# Reading an antibody interface built around a lysine

One lysine on this target is the most distinctive feature of the site: in the starting model, four acidic side chains of the antibody gather around it. The target is a DUF6883 domain-containing protein from Rhodospirillales, and the binder is an antibody Fv with a heavy chain (HC) and a light chain (LC). Everything here, structures and binding outcomes alike, is computed from a model's view of the interface; nothing has been measured.

Target sequence: MTLRLPNARQAIIEDNKIVLYLLSDTHPTGRAKASFFKRFGFGAEEWERLCQALLDHAGTGLIVTKAETKFGMKYIVEGELSCPDGRKPVLHAVWFVASGDNKPRLVTAYPVRRG

Starting antibody: VH: QVQLVQSGAEVKKPGSSVKVSCKASGGSIRNLVVSWVRQAPGQGLEWMGWIRPSRGLTNYAQKFQGRVIITADESSNTAYMELNSLKSEDTAVYYCAKDSDYSGSGYGLYNVIDLLIWGQGTMVTVSS VL: DIVLTQTPLSLPVSLGDQASISCRSSQSVLNYLDNEALHWYLQKPGQSPKLLIYKVSNRYSGVPDRFSGSGSGTDFTLKISRVEAEDLGVYFCSQEDFFDKITFGAGTKLELK

Co-folded model of the target and the binder:
Amino acid sequence: MTLRLPNARQAIIEDNKIVLYLLSDTHPTGRAKASFFKRFGFGAEEWERLCQALLDHAGTGLIVTKAETKFGMKYIVEGELSCPDGRKPVLHAVWFVASGDNKPRLVTAYPVRRG
Amino acid sequence: QVQLVQSGAEVKKPGSSVKVSCKASGGSIRNLVVSWVRQAPGQGLEWMGWIRPSRGLTNYAQKFQGRVIITADESSNTAYMELNSLKSEDTAVYYCAKDSDYSGSGYGLYNVIDLLIWGQGTMVTVSS
Amino acid sequence: DIVLTQTPLSLPVSLGDQASISCRSSQSVLNYLDNEALHWYLQKPGQSPKLLIYKVSNRYSGVPDRFSGSGSGTDFTLKISRVEAEDLGVYFCSQEDFFDKITFGAGTKLELK
């Protein structure tokens, strides 16, 4: 069994990560991600649905990459995202656990591309 | 506040090793992140790796993996970069540089500036 | 590894000109802490590099406001609104990736015509 995200039940998603980045049509690097999530049925008015879907993804997905970095651990979790339109695209979510802390914090999320 | 002072220039033969020192003053090296960056004459900057002494962590650029060893000695407040199996292409100025202090301020944002304070550089010449 | 491509490699100017330097990354430069870890340094002849702009657009302490940075994603720009003699030298962009590895652009030499 591949490792799962440690302490996923205590994972934290900052509201602004969703509202001002992942669902923002104007964020320079986030707008392509917002287009993806909105195409699958997420909306800014119900932004908490994406928050909950990402937390569920964190609890069920598998770590595909981890790195010990200068100030903590970074993880990429891969798994299906349950979307409002019923589709389940495969998503990477990036999590950070600061040194001396045990709670993962969401950094970003994006659909898996096959090369 | 923290200043980085490096050891003097060195002339080396191919196949030998060099160990450049980087002494910190104005603060303990233990809590720093210290990188090594080199610059061949007339060329650009090339990151070699970093060390975080308080965590016992190093990270090396792929190009130098297996040839570079970065260490720190807290008692002398000094970081070191050792480059083995020298070639003429390793002729360069070698810099140490430190990041800014870690700050966790601002809504989950991590506020560190890479390579903020640089040492003066150490010329290493590799010639037959 | 993320590759940073700087253009132009040489930028001849007259004093008082506006200058613009591009840095393009092979992939997004977010360091996975929701920061664009894209920085600009100036290296004057015989000196160590010095930080000018950190995280795309933030001027470091003491850097004149004629310097500005902009961009996002993969395309970044450093602008100098009116070049002064002390601005001459080589400009480097840098980034830090997911694994905290650092790469530099090849540099842009700002020099008098």

Residues are numbered by simple count along each chain. The lysine is target Lys70. HC Asp99, HC Asp114, LC Glu96 and LC Asp100 form salt bridges with it, while HC Trp50 and HC Arg52 pack on it. Beside it, target Phe71 meets HC CDR-H1 and CDR-H3, and LC Phe98 and LC Phe99 lie on strand residues such as Thr65 and Ala67.

In each round, substitutions are made in the parent sequence, the best design so far. Try to guess each outcome before reading on.

## The acids around Lys70

Round 1. The substitutions are HC D99V, LC N31D and LC D100P. HC Asp99 pairs with Lys70. LC Asp100 packs on Thr69 and Lys70, bonds through its side chain to the Lys70 backbone, and forms a salt bridge with Lys74. LC Asn31 has no steady target contact. What happens when two acids go and one arrives elsewhere?

Result: The variant is predicted to bind far worse, so the parent sequence stays. The model finds no reliable placement for the new residues. A likely reason is that valine and proline carry no charge to offer the lysines, though the three changes cannot be separated.

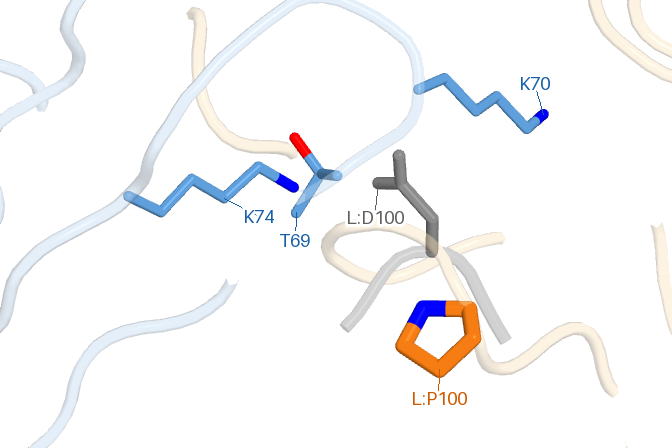
LC D100P near target Thr69, Lys70 and Lys74, with the old side chain gray, the new one orange and the target residues blue. Dashes in these pictures mark polar contacts in a single prediction; the discussion ignores those that don't recur across predictions.

Round 2. HC Y107M, LC F99V and LC D100A come together. HC Tyr107 only grazes Glu14, LC Phe99 packs on Thr65 and Ala67, and LC Asp100 has the role just described. Can smaller, uncharged light-chain residues hold this corner?

Result: Binding is again predicted to be far worse, and the parent sequence is kept. No trustworthy pose emerges. Alanine cannot replace the acid's charge, which may contribute, but the loss is shared among three substitutions.

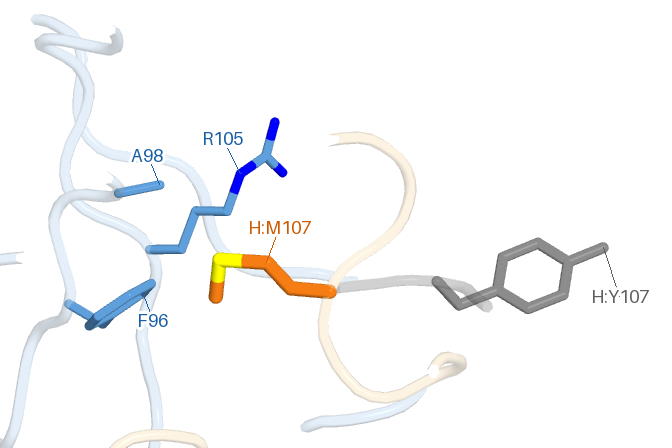
HC Y107M near target Phe96, Ala98 and Arg105.

Round 3. HC D114E keeps an acid that pairs with Lys70 but lengthens it; LC D100H replaces the other acid with histidine. Is either exchange close enough to the original?

Result: Far worse binding is predicted, and the parent sequence does not change. The model cannot place either new residue reliably. Histidine is a poor stand-in for a negative charge between two lysines, but the part played by D114E remains unknown.

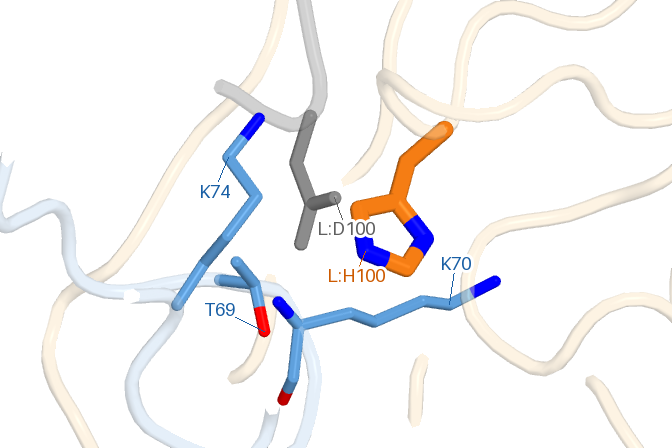
LC D100H near target Thr69, Lys70 and Lys74.

## The tip of CDR-H3 and the light-chain edge

Round 4. HC G106S and LC V56I alter two positions without steady target contacts, one in CDR-H3 and one in CDR-L2. Can such quiet positions matter?

Result: The pair is predicted to bind better, and both substitutions enter the parent sequence. HC Ser106 now lightly touches Glu14, and LC Ile56 lightly touches Thr29. These small contacts may help, but they are thin evidence for the gain.

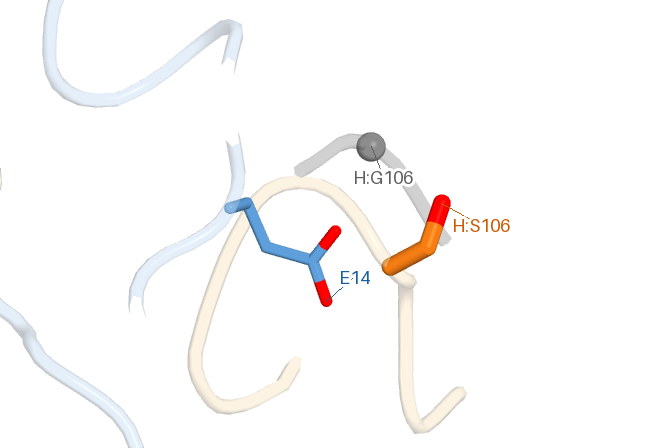
HC G106S near target Glu14.

Round 5. HC S106E, LC D97E and LC F99S are tried. HC Ser106 grazes Glu14, LC Asp97 grazes Lys74, and LC Phe99 packs on Thr65 and Ala67. What do a new acid and a lost aromatic ring do?

Result: This combination is predicted to bind far worse; the parent sequence stands. HC Glu106 has no steady contact, LC Glu97 still grazes Lys74, and LC Ser99 makes only slight contacts with Ala67, Glu68 and Thr69. LC Phe98 also loses Tyr75, while LC Asp34 gains Thr108. Serine's lack of aromatic bulk probably contributes.

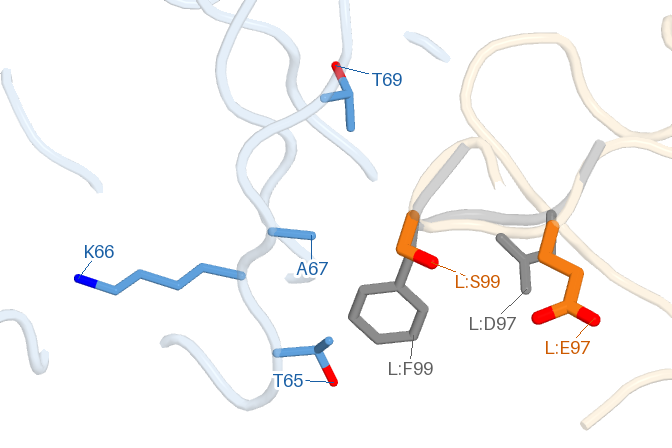
LC F99S and LC D97E near target Thr65, Lys66, Ala67 and Thr69.

Round 6. HC S106T, HC Y107G and LC N35D change the same edge. HC Ser106 touches Glu14 lightly, HC Tyr107 brushes Glu14, Asn16 and Lys17, and LC Asn35 has no steady contact. Does trimming the tyrosine cost anything?

Result: Predicted binding is about the same, so nothing is carried forward. HC Thr106 loses its steady contact, HC Gly107 grazes only Lys17, and LC Asp35 brushes His27 and Thr29. The contacts lost were slight to begin with, which fits the flat outcome.

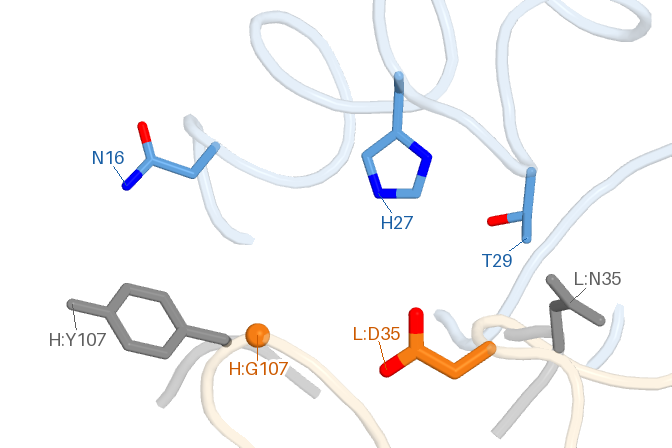
HC Y107G and LC N35D near target Asn16, His27 and Thr29.

Round 7. HC Y107N, LC N31D and LC N35G are combined. HC Tyr107 has its light contacts with Glu14, Asn16 and Lys17; LC Asn31 now packs on Tyr110; LC Asn35 is still without steady contact. Where might this lead?

Result: The model expects better binding, and all three substitutions join the parent sequence. HC Asn107 brushes Glu14 and Arg105, LC Asp31 packs on Val107, and LC Gly35 touches nothing steadily. These contacts do not clearly explain the gain or show which change matters.

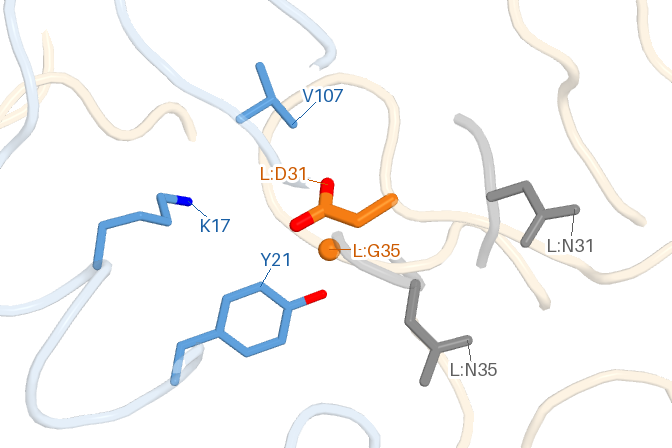
LC N31D and LC N35G near target Lys17, Tyr21 and Val107.

## The light-chain aromatics on the strands

Round 8. LC Y32H, LC L33G and LC F98L shrink three side chains. LC Tyr32 packs on Lys74 and LC Leu33 on Phe96. LC Phe98 covers Thr65, Lys66, Ala67, Lys74, Tyr75 and Ile76, and its backbone bonds to Lys74. Can leucine fill in for that ring?

Result: Worse binding is predicted, and the parent sequence holds. LC Leu98 keeps the backbone hydrogen bond but packs only on Val94. LC His32 and LC Gly33 make slight contacts, and LC Asp100 loses its salt bridge with Lys74. New contacts, including an LC Asp31 salt bridge with Lys17, do not make up the difference. Reduced side-chain bulk is a plausible cause.

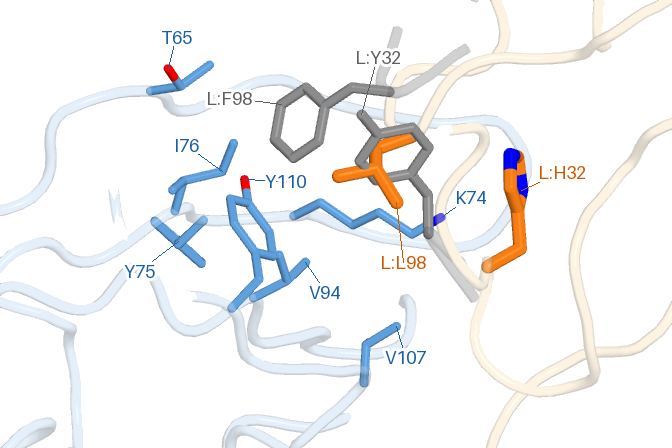
LC F98L and LC Y32H near target Thr65, Lys74, Tyr75, Ile76, Val94, Val107 and Tyr110.

Round 9. LC F98Y retains the ring and adds a hydroxyl; LC I56L changes a residue that only grazes Thr29. LC Phe98 has the same broad contacts as before. Is tyrosine a safe replacement?

Result: The pair is predicted to bind far worse and is dropped. LC Tyr98 keeps its backbone bond to Lys74 but packs on Val94, Val107 and Thr108 instead of the former surface. LC Leu56 has no steady contact, and HC Arg55 loses a hydrogen bond to Ser99. The added polar group may disfavor the old packing.

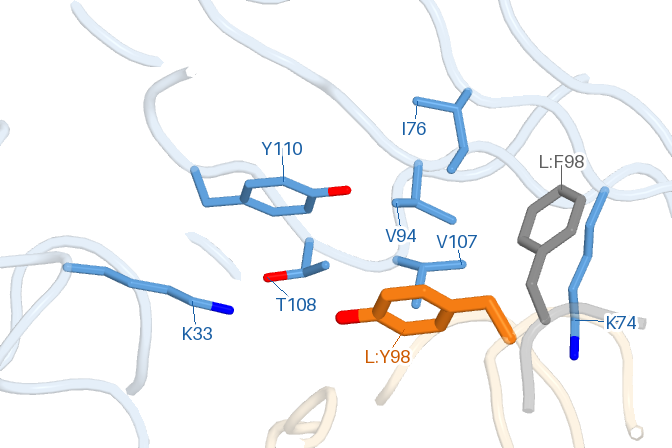
LC F98Y near target Lys33, Lys74, Ile76, Val94, Val107, Thr108 and Tyr110.

Round 10. LC F98N removes the ring, and LC D100T removes the acid that serves Lys70 and Lys74. Can polar, uncharged side chains do both jobs?

Result: Predicted binding falls far below that of the parent sequence, which remains in place. The model offers no dependable pose. Losing aromatic bulk and negative charge together is a reasonable explanation, but their shares are unknown.

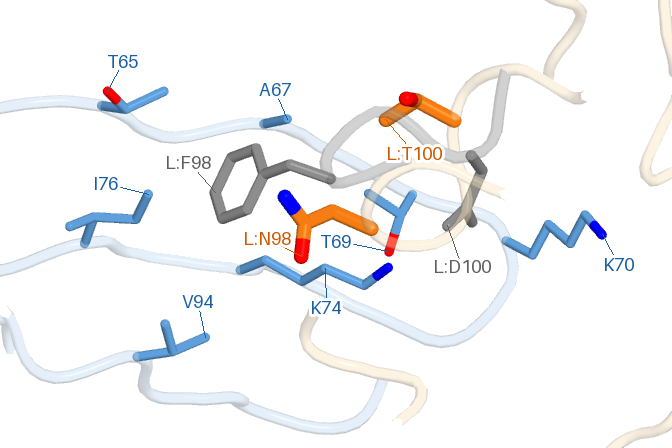
LC F98N and LC D100T near target Thr65, Ala67, Thr69, Lys70, Lys74, Ile76 and Val94.

Round 11. HC R55K, LC D31N and LC D97P are tested. HC Arg55 pairs with Glu68 and both hydrogen-bonds to and packs on Ser99. LC Asp31 packs on Val107, and LC Asp97 grazes Lys74. Is keeping the positive charge at HC 55 enough?

Result: Far worse binding is predicted, leaving the parent sequence as it was. None of the new residues has a reliable placement. The loss of two light-chain acids near a lysine-bearing surface may hurt; the effect of R55K alone cannot be read.

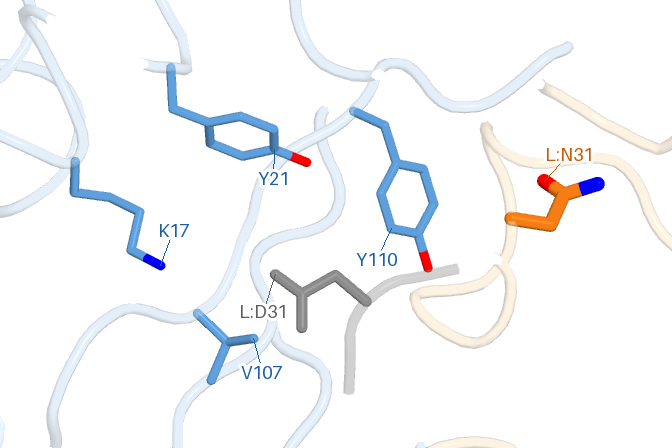
LC D31N near target Lys17, Tyr21, Val107 and Tyr110.

## The heavy-chain loops and their light-chain neighbors

Round 12. HC V33I, HC Y102P and HC L109Y are introduced. HC Val33 packs on Lys70 and Phe71, HC Tyr102 packs on Phe71, and HC Leu109 has no steady contact. What can a tyrosine at 109 find?

Result: The trio is predicted to bind better, and all three substitutions are carried forward. HC Ile33 and HC Pro102 keep their predecessors' partners, while HC Tyr109 packs on Phe96. HC Ser106 now hydrogen-bonds to Glu14, and HC Tyr110 to Lys17. HC Val112 loses Phe71 and LC Glu36 loses Thr29. Aromatic contact with Phe96 may help, though credit belongs to the group.

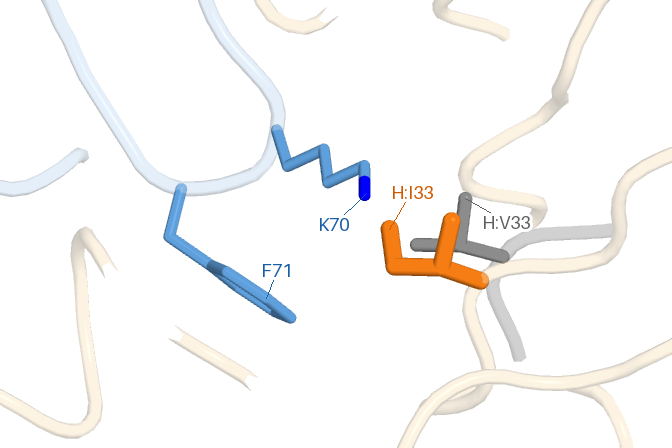
HC V33I near target Lys70 and Phe71.

Round 13. HC L57M, HC D114N and LC F98W are combined. HC Leu57 packs on Glu68, HC Asp114 pairs with Lys70, and LC Phe98 now also reaches Val94. Does a larger ring make up for a missing charge?

Result: This variant is predicted to bind far worse, and the parent sequence is retained. HC Met57 touches Glu68 and Lys70, and LC Trp98 keeps most of phenylalanine's contacts, but HC Asn114 merely grazes Lys70. The pose shifts, and HC Tyr109 and HC Tyr110 lose contacts with Phe96, Lys17 and Val107. Neutral asparagine cannot form the old salt bridge, a likely part of the loss.

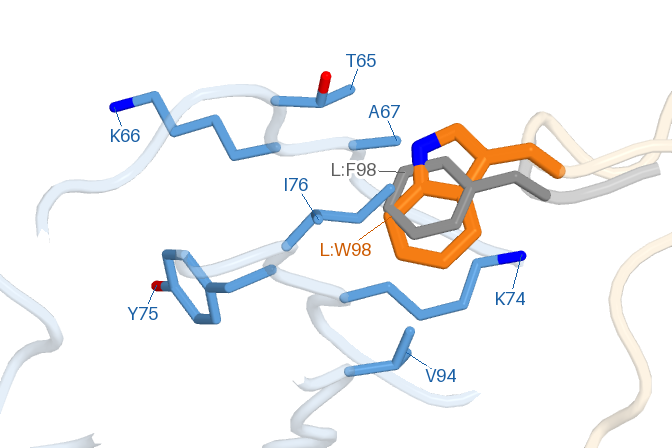
LC F98W near target Thr65, Lys66, Ala67, Lys74, Tyr75, Ile76 and Val94.

Round 14. HC P102L, LC D31R and LC F99V are tried. HC Pro102 packs on Phe71, and LC Phe99 on Thr65 and Ala67. LC Asp31 now forms a salt bridge with Lys33 and hydrogen bonds with Tyr21 and Thr29. What follows from reversing its charge?

Result: The model predicts far worse binding, so the parent sequence survives. LC Arg31 ends up near Lys70, like charge beside like charge. HC Leu102 still meets Phe71, but LC Val99 makes only light contacts, and the pose shifts. Charge repulsion is a probable contributor, not a proven sole cause.

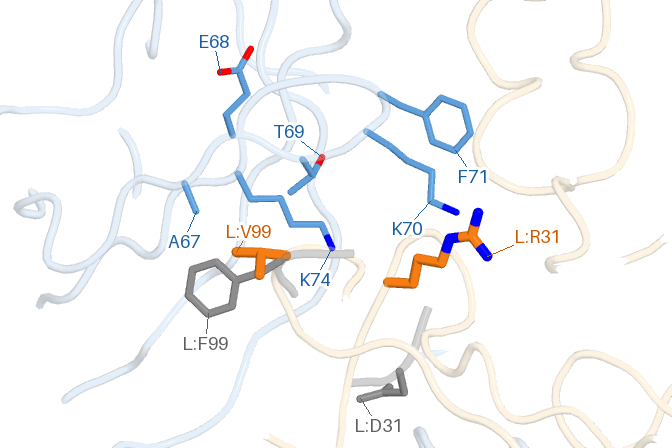
LC D31R and LC F99V near target Ala67, Glu68, Thr69, Lys70, Phe71 and Lys74.

Round 15. HC R52S, HC Y109D and LC F98Y change three contact residues. HC Arg52 bonds through its side chain to the Lys70 backbone and packs on Phe71; HC Tyr109 packs on Phe96; LC Phe98 spans the strands. Can smaller or more polar groups take over?

Result: Binding is predicted to be far worse, with no change to the parent sequence. The model gives no reliable pose. Aspartate offers no aromatic surface to Phe96, one possible factor among the three changes.

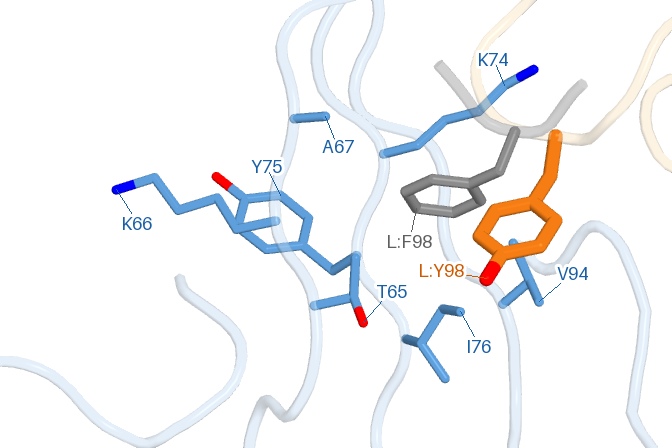
LC F98Y near target Thr65, Lys66, Ala67, Lys74, Tyr75, Ile76 and Val94.

Round 16. HC P102V, HC S106T and LC Y32D are combined. HC Pro102 packs on Phe71, HC Ser106 hydrogen-bonds to Glu14, and LC Tyr32 packs on Val107. How much depends on these exact side chains?

Result: Predicted binding is essentially unchanged, and the substitutions are not adopted. HC Val102 and LC Asp32 keep their partners, while HC Thr106 grazes Arg105 instead of bonding to Glu14. HC Tyr110 loses its bond to Lys17, but HC Val112, LC Leu33 and LC Glu36 gain packing. Losses and gains may roughly cancel.

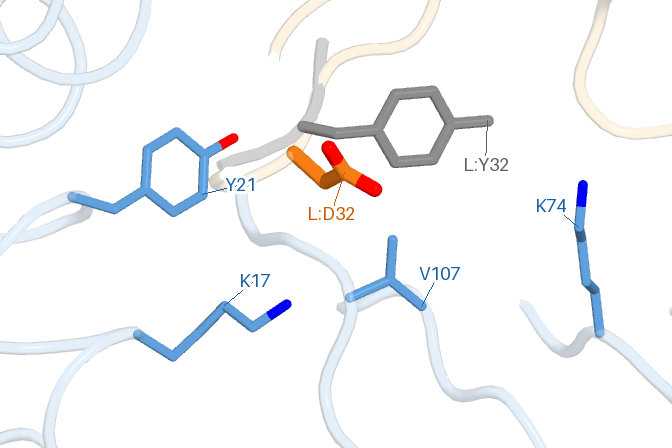
LC Y32D near target Lys17, Tyr21, Lys74 and Val107.

## The final antibody

The best design is the parent sequence established in Round 12. It carries HC V33I, Y102P, G106S, Y107N and L109Y, with LC N31D, N35G and V56I. It is predicted to bind far better than the starting antibody, through a confidently modelled interface.

Final antibody: VH: QVQLVQSGAEVKKPGSSVKVSCKASGGSIRNLIVSWVRQAPGQGLEWMGWIRPSRGLTNYAQKFQGRVIITADESSNTAYMELNSLKSEDTAVYYCAKDSDPSGSSNGYYNVIDLLIWGQGTMVTVSS VL: DIVLTQTPLSLPVSLGDQASISCRSSQSVLDYLDGEALHWYLQKPGQSPKLLIYKISNRYSGVPDRFSGSGSGTDFTLKISRVEAEDLGVYFCSQEDFFDKITFGAGTKLELK

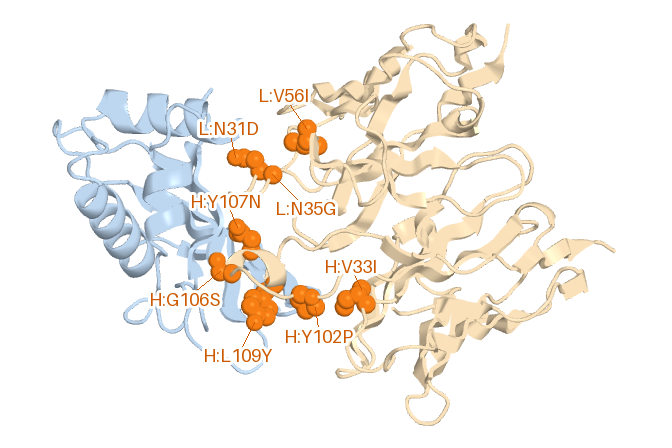
The whole final complex, with the target pale blue, the binder pale orange and the side chains that differ from the start shown as orange spheres.

## What this target wants from a binder

The predictions favor negative charge around Lys70 and Lys74. LC Asp100 is the clearest case: proline, alanine, histidine and threonine all appear in far worse variants, though always with other changes. HC Asp99 and HC Asp114 also look worth keeping as aspartate, with the same caution. At LC 31, aspartate belongs to the final design, and the variants replacing it with asparagine or arginine fare far worse.

Over the strands, phenylalanine is favored at LC 98. Leucine, tyrosine, asparagine and tryptophan all occur in losing combinations, so neither lost bulk nor an altered ring looks safe. LC Phe99 likewise seems to need its aromatic bulk, since valine and serine appear only in far worse variants.

On the heavy chain, a small hydrophobic residue at 33 and tyrosine at 109 suit Phe71 and Phe96 respectively. Position 102 tolerates proline or valine against Phe71, while serine at 106 can reach Glu14, and threonine there accompanies unchanged predictions. The main things to avoid are neutral or positive replacements for the key acids, and small or polar replacements for the light-chain phenylalanines. Because no substitution was tested alone, these remain preferences of the model, not established rules of binding.